An antibody Fv against the EcoEI R protein C-terminal domain

The surface this antibody covers is almost entirely helical, with hydrophobic side chains lying close to positively charged ones. It belongs to an EcoEI R protein C-terminal domain-containing protein from Oscillospiraceae. Structures and outcomes here are all computed, so every statement about binding is a prediction from a modelled interface.

Target sequence: MNAAKAAFSKYLNDVNLDSRQIYFVNQIVEYIVQNGMMKDLSVLQEPPFTDRGSIVEVFTDLSVWMGIRKVIEQVNANAVAA

Starting design: VH: DVQLQESGPSLVKPSQTLSLTCSVTGDSITRGFWSWIRKFPGNRLEYMGYVDYDGDTYYNPSLKSRISITRDTSKNQYYLDLNSVTTEDTATYYCANLSRDYWGQGTLVTVSA VL: DIVLTQSPATLSVTPGNSVSLSCRASQSVSYFLHWYQQKSHESPRLLIKAASVLVSGIPSRFSGSGSGTDFTLSINSVETEDFGMYFCQQGLSNPLTFGGGTKLEIK

Predicted complex (target, then binder):
């Protein structure tokens, strides 16, 4: 079951991200698949989230992060309810 | 050229509902995140919550479900309702889109008997 | 809630001198730390986004640095129009929070 993949796939279709932003989103999905959720956002300062440059370079449009955070929160809430 | 403007009463009595309107011109509230932020006497800023592009909301837990943020996309306006106010709710209220650095001019609301 | 502690509370400076303002977070905010300026009777204005990215139209004498919990806003050769309040704001997690502010005033 890929509930996280489905939620972020919908988000990726709704917004126009560049390849570095897509890579970053895919690392979030992988983390959630392996860990069930992503409650501690400080993990974003560690590999693999830093592998293709600083997070700063990935998110020049701050609304992109707000959208990603919203999807993370939705996925976390669904994991708890399950 | 984007402009946000707060409107509503400047004086509200304790226990009443504080209701404000943010009128947005030059951009559509169907995109992004549209927030309310207040600044207390003494320069403390508090993030109150948002309504977003899907009509979803977030509210700061500190407001204990007293807050409601709604929108009317046909008027390109969004609204703040804060119930059961006390003198501690006296502040300058801003509407804002933080990611675009859009801010209204702010409106002082005084809660006083 | 993530608490942002700004220091000093007030900073008196003679125009032409340089200053640094500190913002410390109670837990890591990664690079999601933003700096605002607010002058009397004005709305806040974003200066620095994502710790170090200068906003278009902001003078290059402003710069930001840091990540995680310790952040600095620097103003090289302060000008008279720079006096006012400075706030840091974390954008990592809800609720978004602001620091208590640093007042920059003429010495």
């Amino acid at each position: 079951m890929n509930a996280a993949k489905a939620a972020f796939s919908k988000y990726l279709n709704d917004v126009n991200l560049d390849s570095r932003q897509i890579y970053f989103v895919n690392q979030i999905v992988e983390y959630i698949v392996q860990n069930g959720m992503m409650k501690d956002l400080s993990v974003l300062q560690e590999p693999p989230f830093t592998d293709r440059g600083s997070i700063v370079e990935v998110f020049t449009d701050l609304s992109v992060w707000m959208g990603i955070r919203k999807v993370i929160e939705q996925v976390n809430a669904n994991a708890v309810a399950a | 050229d984007v402009q946000l403007q707060e409107s509503g009463p400047s004086l509200v009595k304790p226990s009443q509902t504080l209701s404000l309107t943010c009128s947005v011109t030059g951009d559509s509230i169907t995109r992004g995140f549209w927030s309310w932020i207040r600044k207390f006497p003494g320069n403390r800023l508090e993030y109150m919550g948002y309504v977003d592009y899907d009509g979803d909301t977030y509210y700061n837990p500190s407001l204990k479900s007293r807050i409601s943020i709604t929108r009317d996309t046909s008027k390109n306006q969004y609204y703040l309702d804060l119930n059961s106010v006390t003198t501690e709710d006296t502040a300058t209220y801003y509407c804002a889109n933080l990611s675009r650095d859009y801010w209204g001019q702010g409106t002082l609301v005084t809660v006083s008997a | 809630d993530i608490v942002l502690t700004q220091s000093p509370a007030t900073l008196s400076v003679t125009p032409g001198n340089s200053v640094s303002l500190s913002c410390r977070a109670s837990q890591s905010v990664s690079y999601f730390l933003h700096w605002y300026q607010q002058k009397s009777h004005e709305s806040p204005r974003l200066l620095i986004k994502a710790a170090s990215v200068l906003v278009s139209g902001i003078p290059s004498r402003f710069s930001g640095s840091g990540s995680g919990t310790d952040f600095t806003l620097s103003i090289n050769s302060v000008e008279t129009e720079d006096f006012g309040m400075y706030f840091c704001q974390q954008g990592l997690s809800n609720p978004l929070t602001f620091g208590g502010g640093t007042k920059l005033e003429i010495k």

Numbering runs sequentially along each chain. Antibody residues are labelled heavy or light, and all others are the target's. Initially, heavy D52, D54 and D56 form salt bridges with K70, while the light-chain loops cover L41, I55 and W65. Each step mutates the incumbent, the best design so far.

Step 1 changes heavy R to S at position 31, light S to G at position 30 and light Q to K at position 89. Only light S30 has a steady contact, against Q45. Predicted affinity falls, and the variant cannot be placed reliably. Glycine may loosen the loop, though the mutations cannot be separated.

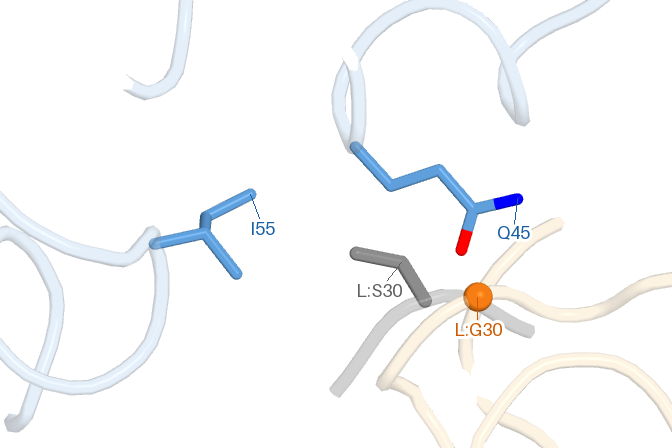
Light S to G at position 30 near Q45 and I55, with the old side chain gray, the new one orange and target residues blue. Only one of the repeated predictions is pictured each time, with dashes for its possible hydrogen bonds; only those that persist from model to model count as bonds in the text.

Step 2 again makes heavy R to S at position 31 and light Q to K at position 89, now with light F to Q at position 32, which lies against I55 and W65 in CDR-L1. The modelled interaction gets much stronger, making this the incumbent. Light Q32 rests on F59 and W65 and hydrogen-bonds to the F59 backbone, which a phenylalanine side chain cannot do. Light K89 grazes L62, and heavy S31 makes no lasting contact. Elsewhere, heavy F33 gains S63, heavy Y50 gains M66 and light Y31 gains F59. Glutamine may let the interface seat better, although its effect is not isolated.

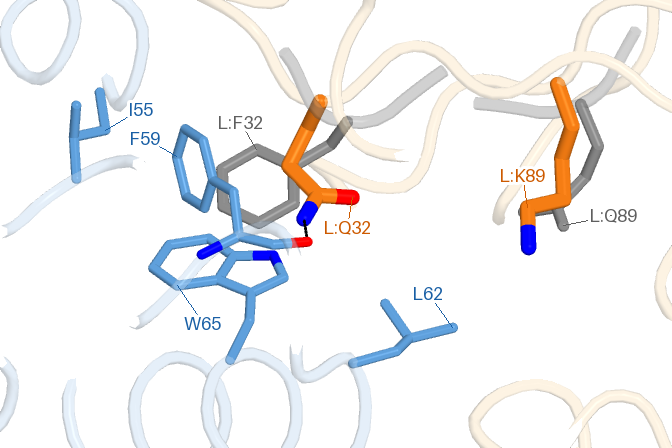
Light F to Q at position 32 and Q to K at position 89, with I55, F59, L62 and W65.

Step 3 shrinks two heavy residues: F to V at position 33, which covers S63, M66 and G67, and S to G at position 99, which meets L62 and S63. This is predicted to be very damaging, and no dependable binding geometry emerges. Smaller residues probably leave gaps along the helix.

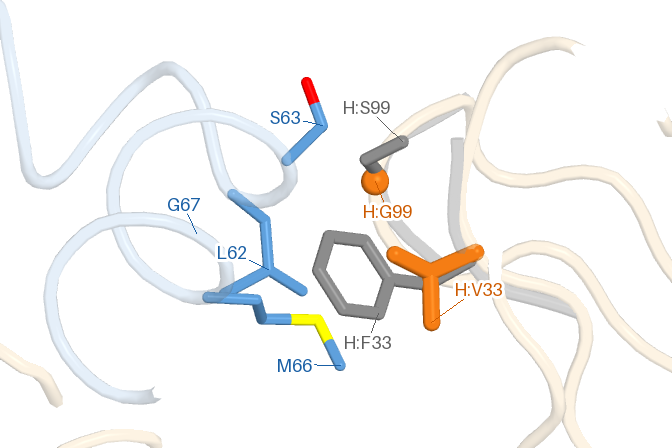
Heavy F to V at position 33 and S to G at position 99, overlaid on the incumbent's pose near L62, S63, M66 and G67.

Step 4 pairs heavy Y to D at position 53 with light L to F at position 96. The tyrosine brushes Y11 and K70, and the leucine brushes R69. Predicted affinity falls sharply, with the docking uncertain. Such marginal contacts explain little, though another acid among the heavy aspartates could be unfavorable.

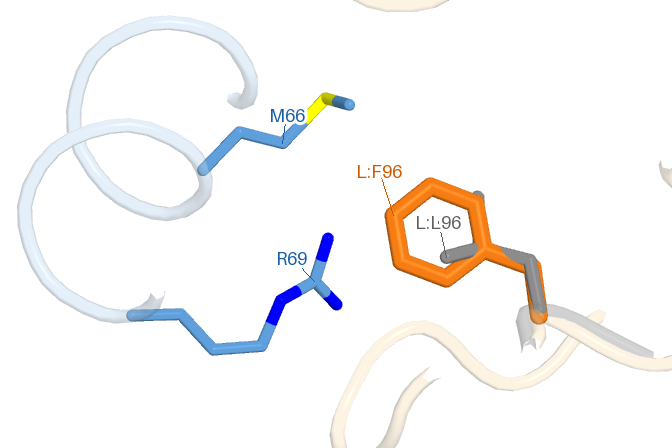
Light L to F at position 96, overlaid on the incumbent's pose near M66 and R69.

Step 5 takes heavy Y to L at position 53, at that same rim, and light S to G at position 28, which hydrogen-bonds to Q45. The pair is predicted to weaken binding greatly. Heavy L53 has no steady partner, and light G28 only skims S42 and Q45. Heavy F33 trades S63 for K70, heavy Y50 loses M66, and light L92 loses its backbone hydrogen bond to R69, suggesting that the whole interface shifts.

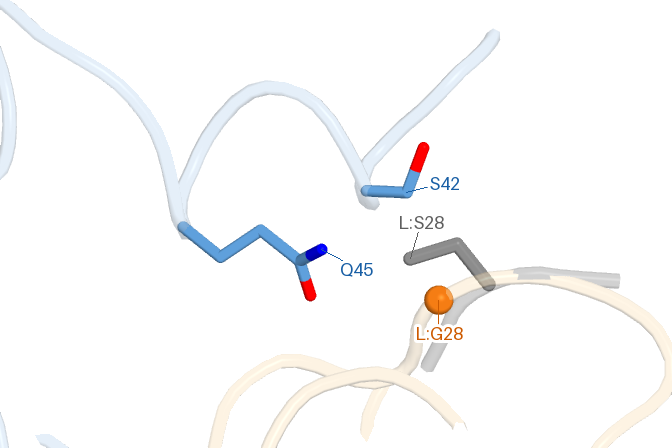
Light S to G at position 28, with S42 and Q45.

In step 6, light CDR-L3 receives G to S at position 91 and N to Q at position 94. The glycine backbone hydrogen-bonds to W65 and R69, the asparagine to R69 and E73. The modelled interaction gets far weaker, without a trustworthy placement. Even small additions may upset the spacing these bonds need.

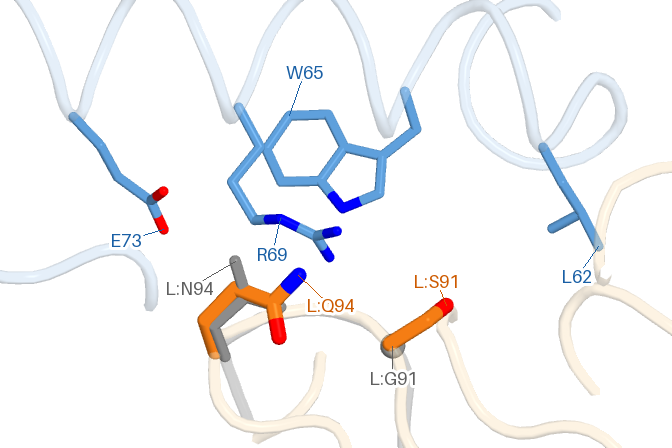
Light G to S at position 91 and N to Q at position 94, with L62, W65, R69 and E73.

Step 7 combines heavy Y to H at position 53, light G to T at position 91 and light L to Q at position 92. Beside the hydrogen-bonding glycine, light L92 nestles against L41, F59 and W65 and bonds to R69 through its backbone. The set is predicted to be very harmful, and the complex is poorly defined. A polar amide plausibly suits that greasy patch less well than leucine.

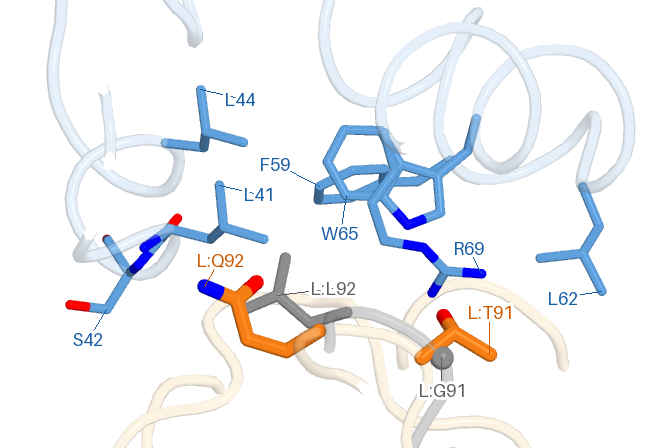
Light L to Q at position 92 and G to T at position 91, overlaid on the incumbent's pose near L41, S42, L44, F59, L62, W65 and R69.

Step 8 makes heavy D to L at position 56, light S to A at position 30 and light L to P at position 92. The originals supply a K70 salt bridge, a hydrogen bond to the Q45 backbone and the hydrophobic contact just described. Predicted affinity falls steeply, and the pose is unresolved. Losing the charge, losing the hydroxyl or constraining the loop with proline could each contribute.

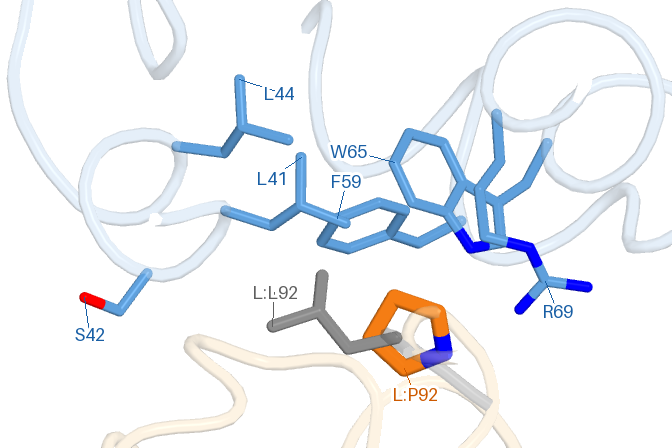
Light L to P at position 92, overlaid on the incumbent's pose near L41, S42, L44, F59, W65 and R69.

Step 9 tries heavy S to A at position 99, against L62 and S63, with light G to D at position 91, by W65 and R69. It is predicted to weaken binding substantially. Both new residues keep the old contacts, but heavy F33 loses S63, and light Y31 and A50 lose F59. An added side chain at light 91 may nudge the partners apart.

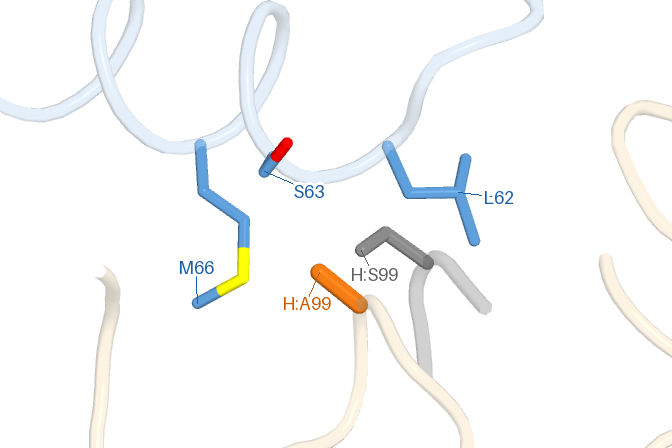
Heavy S to A at position 99, with L62, S63 and M66.

Step 10 changes heavy D to S at position 52, a salt-bridge partner of K70, and light L to H at position 96, at the edge of R69. The modelled interaction gets much weaker, with no reliable arrangement. Serine cannot replace the charge, and a ring may fit light 96 badly, as phenylalanine may have.

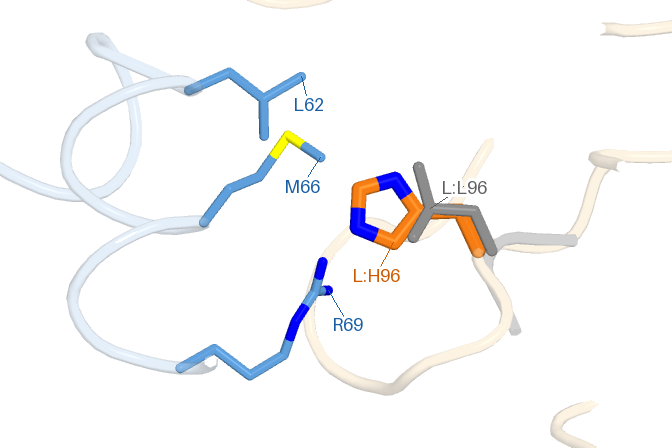
Light L to H at position 96, overlaid on the incumbent's pose near L62, M66 and R69.

Step 11 brings light Y to N at position 31, which lies on I55 and F59, and repeats light N to Q at position 94, by R69 and E73. These are predicted to be highly damaging, leaving the docking in doubt. Asparagine probably covers hydrophobic surface less well than an aromatic ring.

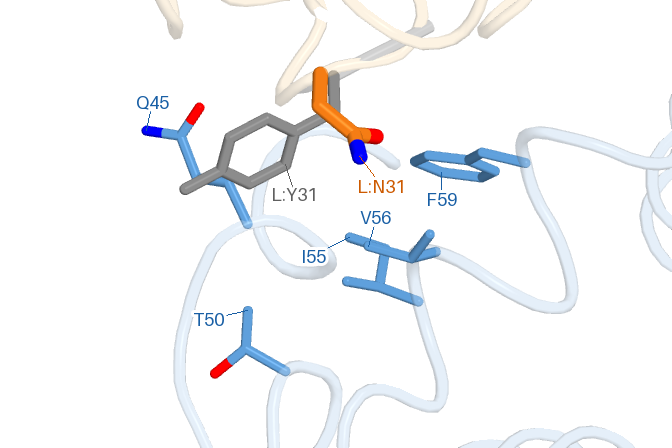
Light Y to N at position 31, overlaid on the incumbent's pose near Q45, T50, I55, V56 and F59.

Step 12 makes three light mutations: Q to F at position 32, L to A at position 92 and N to P at position 94. The first two sites share F59 and W65, while the third bonds to R69 and E73. Predicted affinity drops a long way, and no convincing complex forms. Lost polar groups and reduced hydrophobic bulk are both plausible causes.

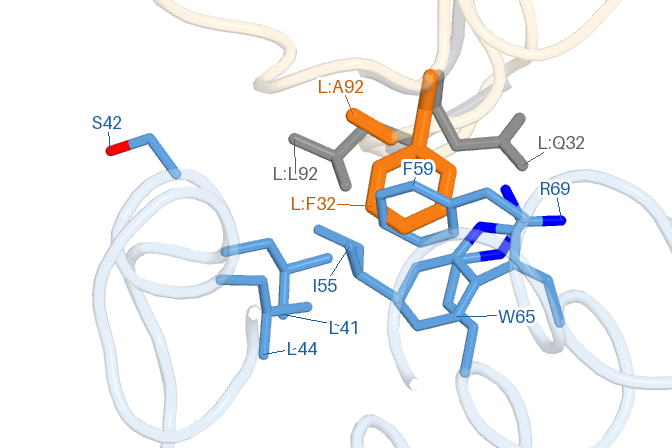
Light Q to F at position 32 and L to A at position 92, overlaid on the incumbent's pose near L41, S42, L44, I55, F59, W65 and R69.

Step 13 revisits light S to G at position 28, the Q45 partner, with light H to A at position 34, which grazes F59 and L62. The combination is predicted to be advantageous and becomes the incumbent. Light G28 skims S42 and Q45, and light A34 has no steady contact. Light S30 gains a hydrogen bond to the L44 backbone, while light A50 and V53 lose T60. Smaller residues may let CDR-L1 settle differently. Since step 5 shares the glycine, suspicion there shifts toward heavy L53.

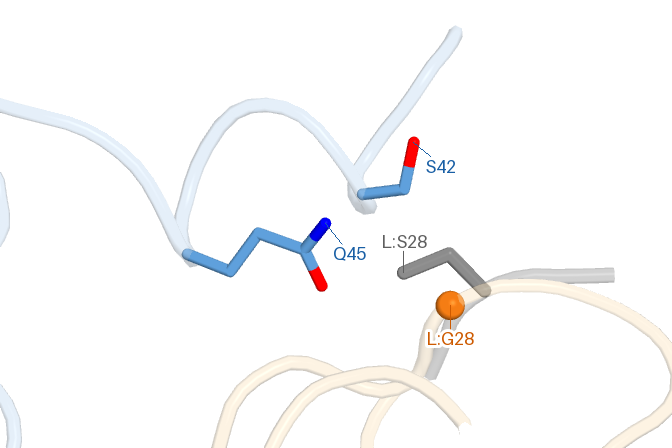
Light S to G at position 28, beside S42 and Q45.

Step 14 joins light Y to N at position 31, over I55 and F59, with light G to Y at position 91, by W65 and R69. The result is predicted to be severely harmful, and its placement is uncertain. Serine, threonine, aspartate and tyrosine at light 91 all accompany large losses, suggesting little room there, though none is tested alone.

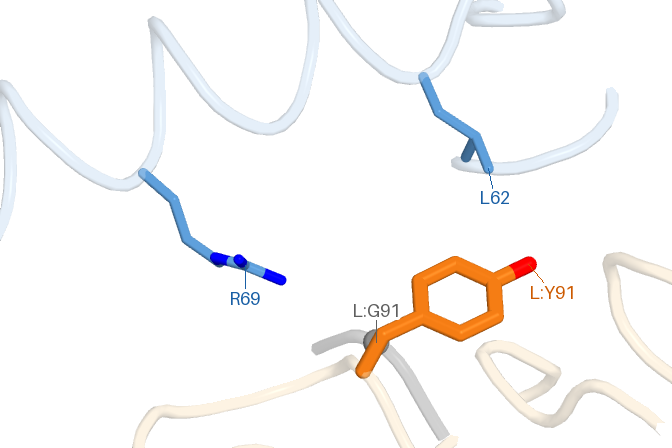
Light G to Y at position 91, with L62 and R69.

Step 15 makes heavy Y to W at position 50, on M66, heavy S to Q at position 99, on L62 and S63, and light S to K at position 93, which brushes L41 and R69. The modelled interaction gets far weaker, with no settled pose. Added bulk may crowd the helix, and lysine may repel R69.

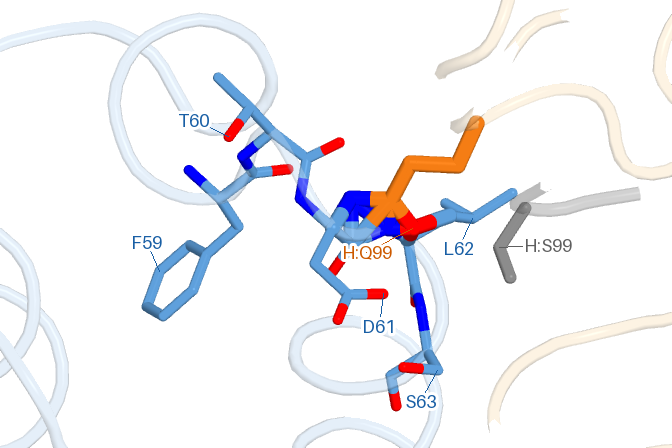
Heavy S to Q at position 99, with F59, T60, D61, L62 and S63.

The best design comes from step 13, with a confidently modelled interface and predicted binding far stronger than at the start. It carries heavy S31 and light G28, Q32, A34 and K89.

Final design: VH: DVQLQESGPSLVKPSQTLSLTCSVTGDSITSGFWSWIRKFPGNRLEYMGYVDYDGDTYYNPSLKSRISITRDTSKNQYYLDLNSVTTEDTATYYCANLSRDYWGQGTLVTVSA VL: DIVLTQSPATLSVTPGNSVSLSCRASQGVSYQLAWYQQKSHESPRLLIKAASVLVSGIPSRFSGSGSGTDFTLSINSVETEDFGMYFCKQGLSNPLTFGGGTKLEIK

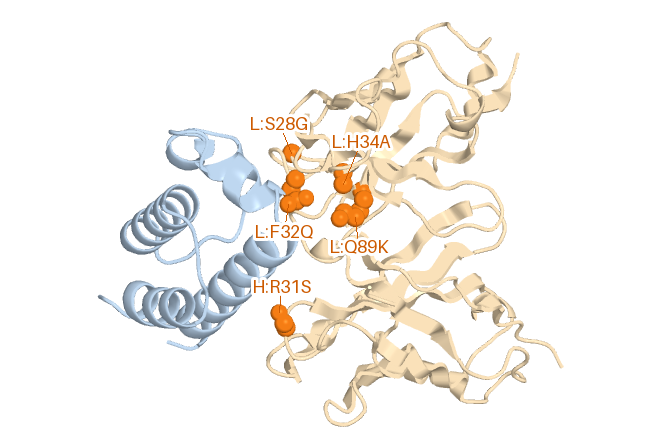
The final complex, with the target pale blue, the binder pale orange and side chains that differ from the start as orange spheres.

On this target, the predictions favor acids at heavy 52, 54 and 56 around K70, aromatics at heavy 33 and 50 over M66, and serine at heavy 99 against L62 and S63. Around F59 and W65 they favor tyrosine at light 31, glutamine at light 32 and leucine at light 92. Light S30, K49, G91 and N94 supply hydrogen bonds, while light 28 and 34 can be small. With the caveat that mutations always come in groups, the predictions argue against any side chain at light 91, rings at light 96, replacing heavy Y53, removing the acids, and shrinking the residues that cover the hydrophobic surface.